Student: The target is a caspase-1-like protein from smelts (Osmeridae), possibly just one domain of it, and the binder is a nanobody.

Target sequence: MAASELKGVRTQFVERVSKAVMDQLLDYLEDERVLITAEVEEIKEEHRQRAEKARHIIDAVLRKGDAACDKFLTSFQTIDGTLYNELQLRPRPV

Starting nanobody: QVQLQESGGGLVQAGGSLRLSCAASGSGLTILAMGWYRQAPGKEREQVAGILTPRFKVYADSVKGRFTISRDNDTVYLQMNSLKPEDTAVYYCAALFRDEERGGTLVLYWGQGTQVTVSS

The predicted pose of the binder on its target:
């Protein structure tokens, strides 16, 4: 289900995510071993344009399966909750 | 149902400190992450800090070095040091859940908020 959720927001993520948020996402994904160091360095070195970097990050995570997508989504919400909420339904008050 | 109860707000002079806490209770759902948002009058609500694991914490640039987030089970804390008048806002505790009834969608809940006022 996490993979389907991530696919649903792919276009808007690519259009709207900042470089700073992407750097934090890459740090977390490497620390959690969703992406290995070589993958992170490739993304940073070969995809310098913001949108292309965003596409490579999200597509790399999608290829890694549902558990990887879950870690991406939870970290994305935590790192940039404002953007995450704009791409999803509004947060529910308790 | 999830309930989030913030405490620790109040009035403090610039340069002072406050410690906010928030306990989550209710449905028995696993809390994936916790954090703090704030909203000043006339401004949009902004994320202040979040915690995914003890090793992975995030902070807004405006509070880095002054605020520290921590978590103990279902209770999250925000230690606020070197407070400035611009930190004046309602602070909301937030908790992230996976809503299994809606196909595992991530849902962010937050409470009623606690007022923090920093006088100059």
């Amino acid at each position: 289900m996490a993979a389907s959720e991530l696919k649903g927001v792919r276009t808007q993520f690519v259009e709207r995510v900042s470089k700073a948020v992407m750097d934090q996402l890459l740090d977390y994904l490497e620390d959690e071993r969703v992406l290995i160091t070589a993958e992170v360095e490739e993304i940073k070195e070969e995809h310098r344009q913001r949108a292309e970097k965003a596409r490579h990050i999200i597509d790399a995570v999608l290829r890694k399966g549902d558990a990887a997508c879950d870690k991406f989504l939870t970290s994305f919400q935590t790192i940039d909750g404002t953007l995450y909420n704009e791409l999803q339904l509004r947060p529910r008050p308790v | 149902q999830v309930q989030l109860q913030e405490s620790g707000g109040g009035l403090v002079q610039a340069g002072g400190s406050l410690r906010l806490s928030c306990a989550a209770s209710g449905s028995g759902l696993t809390i994936l992450a916790m954090g703090w948002y704030r909203q000043a009058p006339g401004k949009e609500r902004e994320q202040v800090a979040g915690i995914l694991t003890p090793r992975f914490k995030v902070y807004a640039d405006s509070v880095k070095g002054r605020f520290t987030i921590s978590r103990d089970n279902d209770t999250v804390y925000l230690q606020m040091n070197s407070l400035k008048p611009e930190d004046t806002a309602v602070y909301y505790c937030a908790a992230l859940f996976r809503d299994e009834e809606r196909g595992g969608t991530l849902v962010l809940y937050w409470g009623q908020g606690t007022q923090v006022t920093v006088s100059s």

Where is the site?

Tutor: On the target's helices, where a patch including Tyr28, Leu73, Thr74, Thr78 and Ile79 is accompanied by acidic Glu5, Asp31 and Asp70. Numbering is sequential along each chain, not by an antibody scheme. Every effect is judged from a modelled complex, so structures and outcomes alike are computed, not measured.

Student: Each candidate is compared with the template, the best design so far. What does V58F in CDR2 do?

Tutor: It is expected to neither help nor hurt. Val58 rests against the target's Thr78 and Ile79. The ring also reaches Gln24, but the binder's Leu108 loses its backbone hydrogen bond to target Arg92.

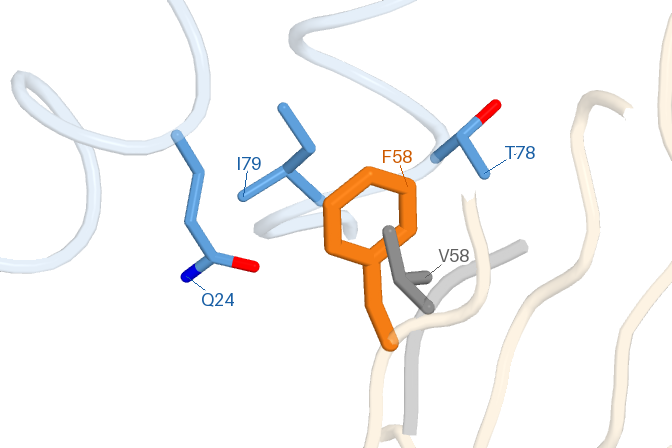
V58F near target Gln24, Thr78 and Ile79, with the old side chain gray, the new one orange and the target's residues blue. In every panel, a dashed line is a polar contact in that particular model; the text follows the consensus of the predictions, so the two can differ.

Student: And Y109W in CDR3?

Tutor: Predicted binding is about the same. Tyr109 lies against the target's Val94, while tryptophan finds no lasting partner, so that contact seems dispensable.

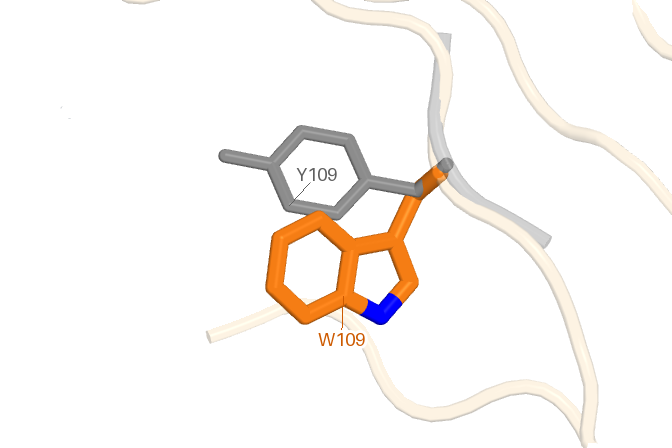
Y109W, with the old binder laid onto the new pose.

Student: What about G50L and R55L in CDR2, with T105R in CDR3?

Tutor: That candidate is a far poorer predicted binder, with no reliable pose. Gly50 grazes the target's Thr78, Thr105 grazes Glu5, and Arg55 forms a salt bridge with Asp31. Crowding at 50 or losing the bridge could matter, but the three changes cannot be separated.

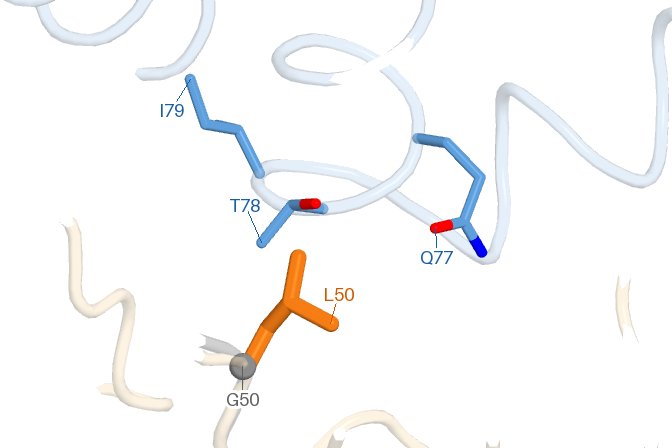
G50L near target Gln77, Thr78 and Ile79, with the variant laid onto the template's pose.

Student: How does L108A in CDR3 fare?

Tutor: It is predicted to destabilize the complex, and the binder's placement becomes uncertain. Leu108 presses on the target's Pro91 beside its backbone bond to Arg92. Alanine is probably too small to support that arrangement.

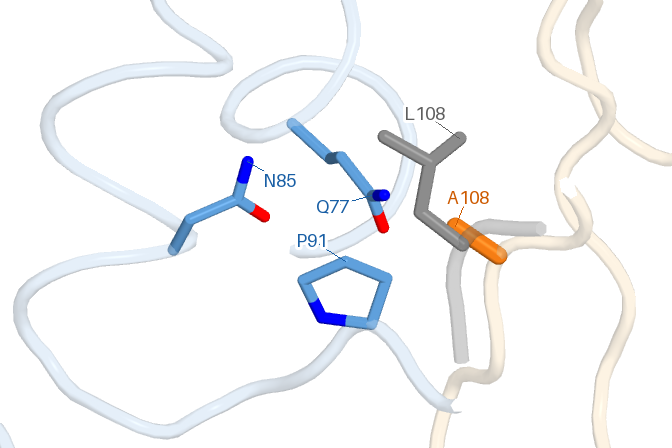
L108A near target Gln77, Asn85 and Pro91.

Student: And L108I?

Tutor: It is neither a better nor a poorer predicted binder. Isoleucine keeps both contacts, though a few others slip, including the bond from binder Tyr37 to target Gln77. Nonpolar bulk seems to matter more here than exact shape.

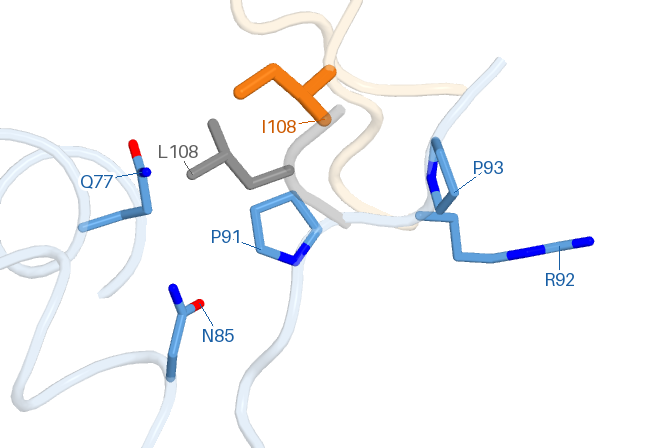
L108I near target Pro91, Arg92 and Pro93.

Student: What does Y109H do?

Tutor: It leaves the complex's predicted stability much as it was. Histidine gives up the target's Val94, and the backbone bond to Arg92 goes too, again suggesting that this tail of the target contributes little. The starting design remains the template.

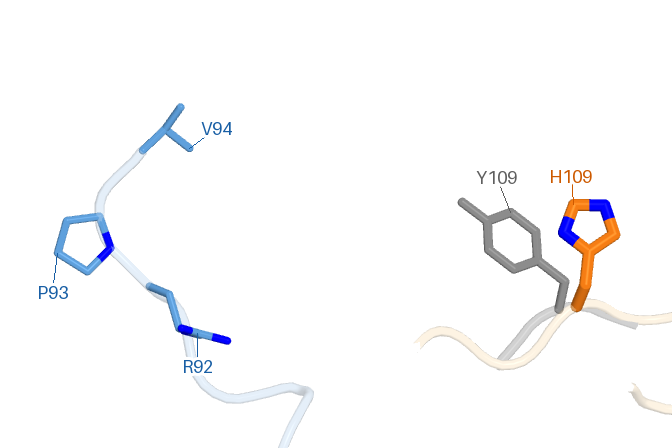
Y109H near target Arg92, Pro93 and Val94.

Student: What about L32R in CDR1?

Tutor: This change is expected to help. Leu32 only brushes the target's Thr74, whereas arginine's long, positive side chain forms a salt bridge with Asp70, which likely explains the gain. Backbone hydrogen bonds also appear from binder Leu106 to target Glu5 and from binder Trp110 to target Arg92. This becomes the template.

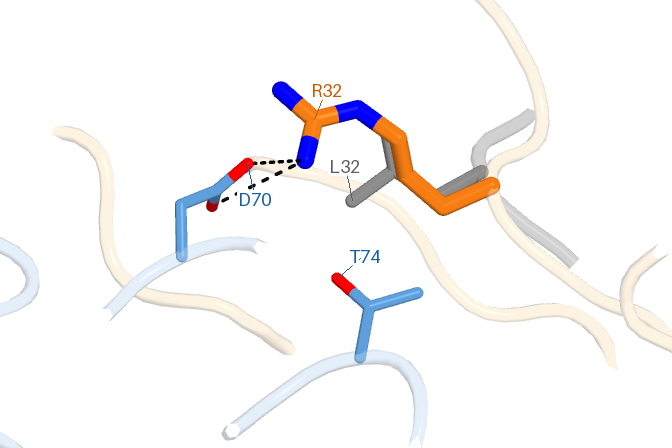
L32R near target Asp70 and Thr74.

Student: And L96R in CDR3?

Tutor: It gives a poorer predicted binder. Leu96 sits against the target's Thr74 and Gln77. Arginine hydrogen-bonds to Gln77 and touches Thr78, but leaves Thr74, and the framework's Tyr37 and Gln47 lose bonds to target Gln77 and Gly81. With no acidic partner, the charge may suit this spot less than leucine does.

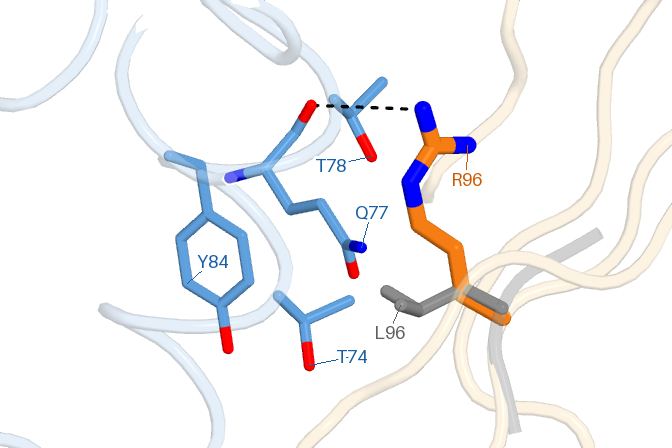
L96R near target Thr74, Gln77 and Thr78.

Student: How about I51E in CDR2, with L106A and Y109F in CDR3?

Tutor: Together they are predicted to destabilize the complex greatly, leaving no dependable pose. In the template, Ile51 skims the target's Thr78, Leu106 covers Leu73, and Tyr109 meets Arg92 and Val94. Lost packing or a new negative charge could be responsible, but neither is tested alone.

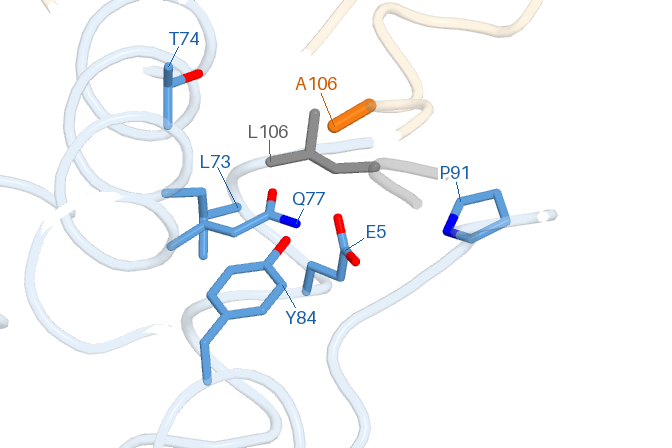
L106A near target Glu5, Leu73 and Tyr84.

Student: What does R98Y in CDR3 do?

Tutor: It is expected to hurt badly. Arg98 forms salt bridges with both Glu5 and Asp70 on the target. Neutral tyrosine can make neither, and no convincing pose emerges, so the arginine looks like an anchor.

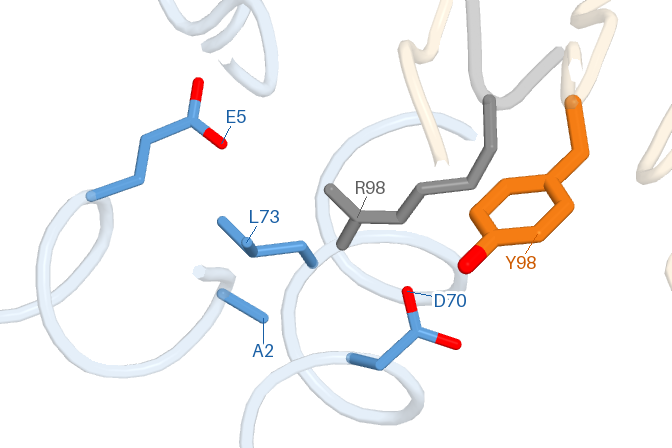
R98Y near target Glu5, Asp70 and Leu73.

Student: And R55P?

Tutor: The candidate is a poorer predicted binder. The salt bridge to the target's Asp31 disappears, proline makes no stable contact, and the binder shifts. The missing charge is a likely cause, though proline may also constrain the loop.

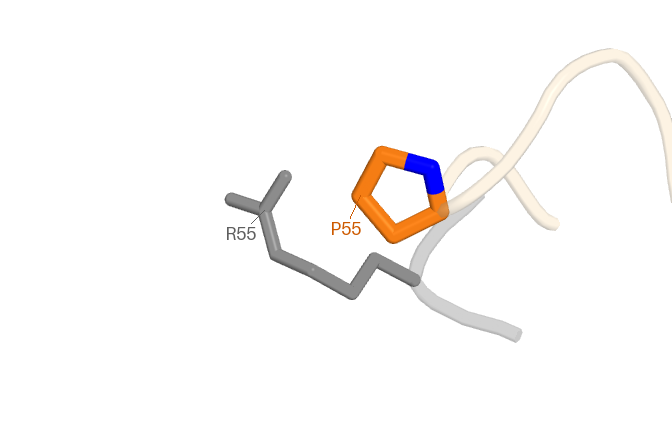
R55P, with the old binder laid onto the new pose.

Student: What about L106F?

Tutor: It is predicted to destabilize the complex. Phenylalanine still meets the target's Leu73, but Glu5 loses both the backbone bond from this position and its salt bridge with binder Arg98. The larger ring may disturb that neighbouring network.

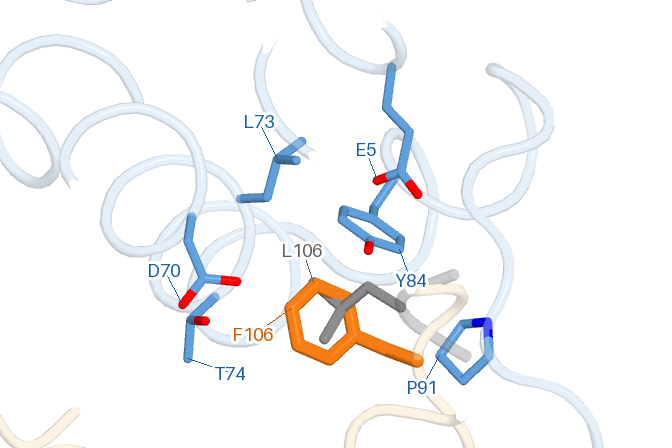
L106F near target Glu5, Asp70 and Leu73.

Student: How do T30S in CDR1 and G50S and T53S in CDR2 fare together?

Tutor: They make a far better predicted binder and become the template. Position 30 still has no regular partner, 50 still grazes the target's Thr78, and Ser53 now lightly touches Asp31 and Glu32. The pose shifts, binder Phe56 gains target Asp27, and the framework bonds to Gln77 and Gly81 go. These contacts hardly explain so large a gain. The serines may let the loops settle differently, but none can be credited individually.

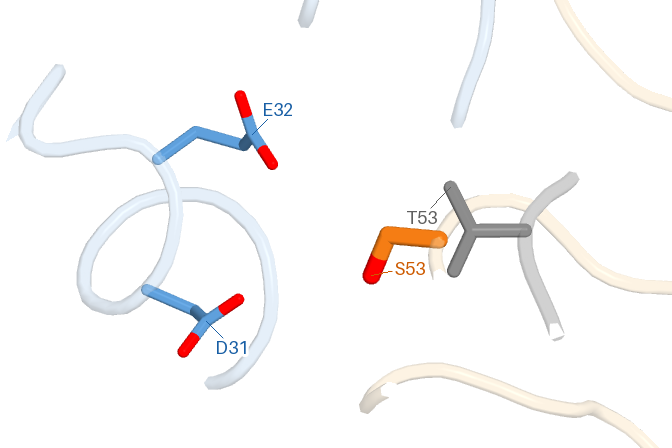
T53S near target Asp31 and Glu32.

Student: And F56W in CDR2?

Tutor: Expect it to hurt a great deal. Phe56 nestles against the target's Asp27, Tyr28 and Ile79. Tryptophan keeps the first two but loses Ile79 as the pose moves, suggesting that its double ring is too large for the space.

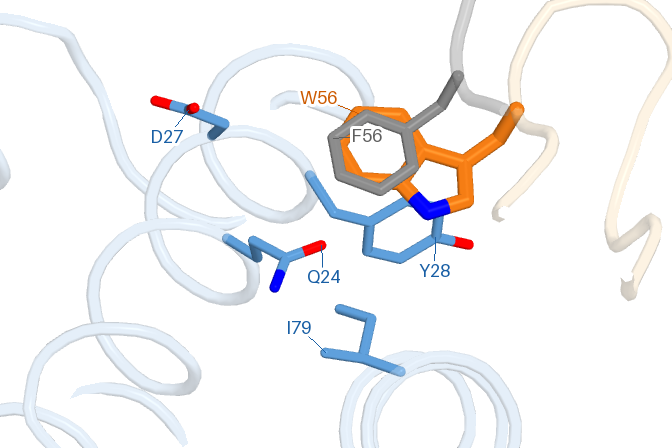
F56W near target Asp27, Tyr28 and Ile79.

Student: What does V107Y in CDR3 do?

Tutor: It makes a poorer predicted binder. Neither residue touches the target consistently, so the contacts do not explain why.

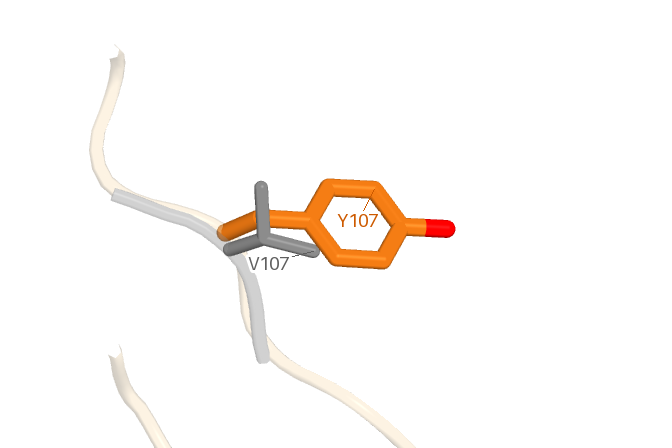
V107Y in the binder's CDR3.

Student: And V107Y together with L29S in CDR1 and L108M?

Tutor: Overall, they are expected to make little difference. Position 29 stays clear of the target, Tyr107 brushes Pro91 and Arg92, and Met108 only skims Gln77, where this template's leucine packs. The other changes may offset the tyrosine's cost, but the template stays.

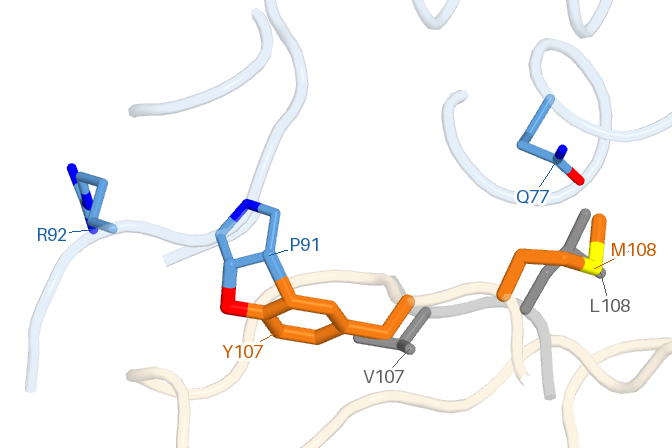
V107Y and L108M near target Gln77, Pro91 and Arg92.

Student: What about F97L in CDR3?

Tutor: It is predicted to stabilize the complex, and it is kept. Neither side chain has a lasting target contact, so any effect is presumably indirect, perhaps through the loop carrying the binder's Leu96 and Arg98.

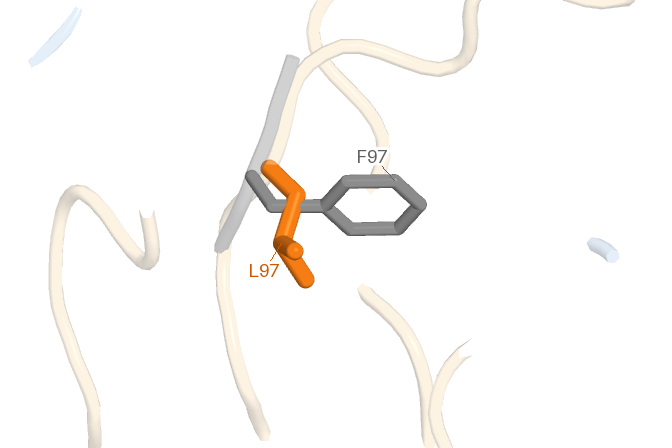
F97L in the binder's CDR3.

Student: Which design is best overall?

Tutor: That one, carrying T30S, L32R, G50S, T53S and F97L. It is a far better predicted binder than the start, with a confidently modelled interface.

Final nanobody: QVQLQESGGGLVQAGGSLRLSCAASGSGLSIRAMGWYRQAPGKEREQVASILSPRFKVYADSVKGRFTISRDNDTVYLQMNSLKPEDTAVYYCAALLRDEERGGTLVLYWGQGTQVTVSS

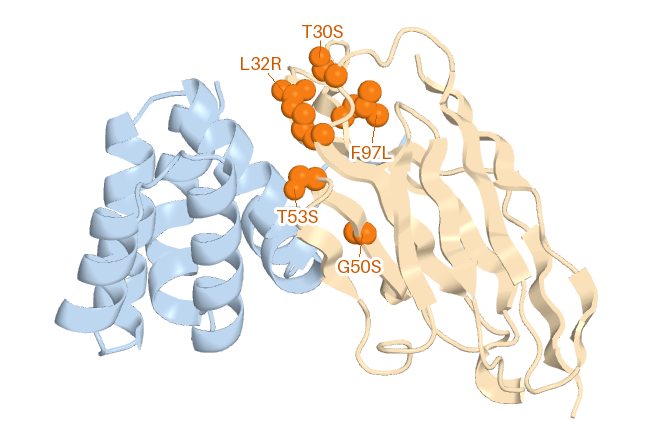
The final complex, with the target pale blue, the binder pale orange and side chains that differ from the start as orange spheres.

Student: So what does this target want from a binder?

Tutor: The predictions favor positive charge at its acidic residues: binder Arg98 facing Glu5 and Asp70, Arg32 facing Asp70, and Arg55 facing Asp31. Between these, they favor well-fitted nonpolar side chains: binder Phe56 against target Tyr28 and Ile79, Leu96 against Thr74 and Gln77, Leu106 against Leu73 and Tyr84, and something leucine-sized at 108. Binder Leu52 also covers target Tyr28, Thr74, Ser75 and Thr78, and Gln47 bonds to Thr78's backbone, though neither is varied.

They also favor the serines at 30, 50 and 53 as a set, and leucine at 97, while 58 and 109 tolerate the substitutions tried. They argue against removing the arginines at 55 or 98, adding one at 96, enlarging 56 or 106, shrinking 108 to alanine, or placing tyrosine at 107 on its own.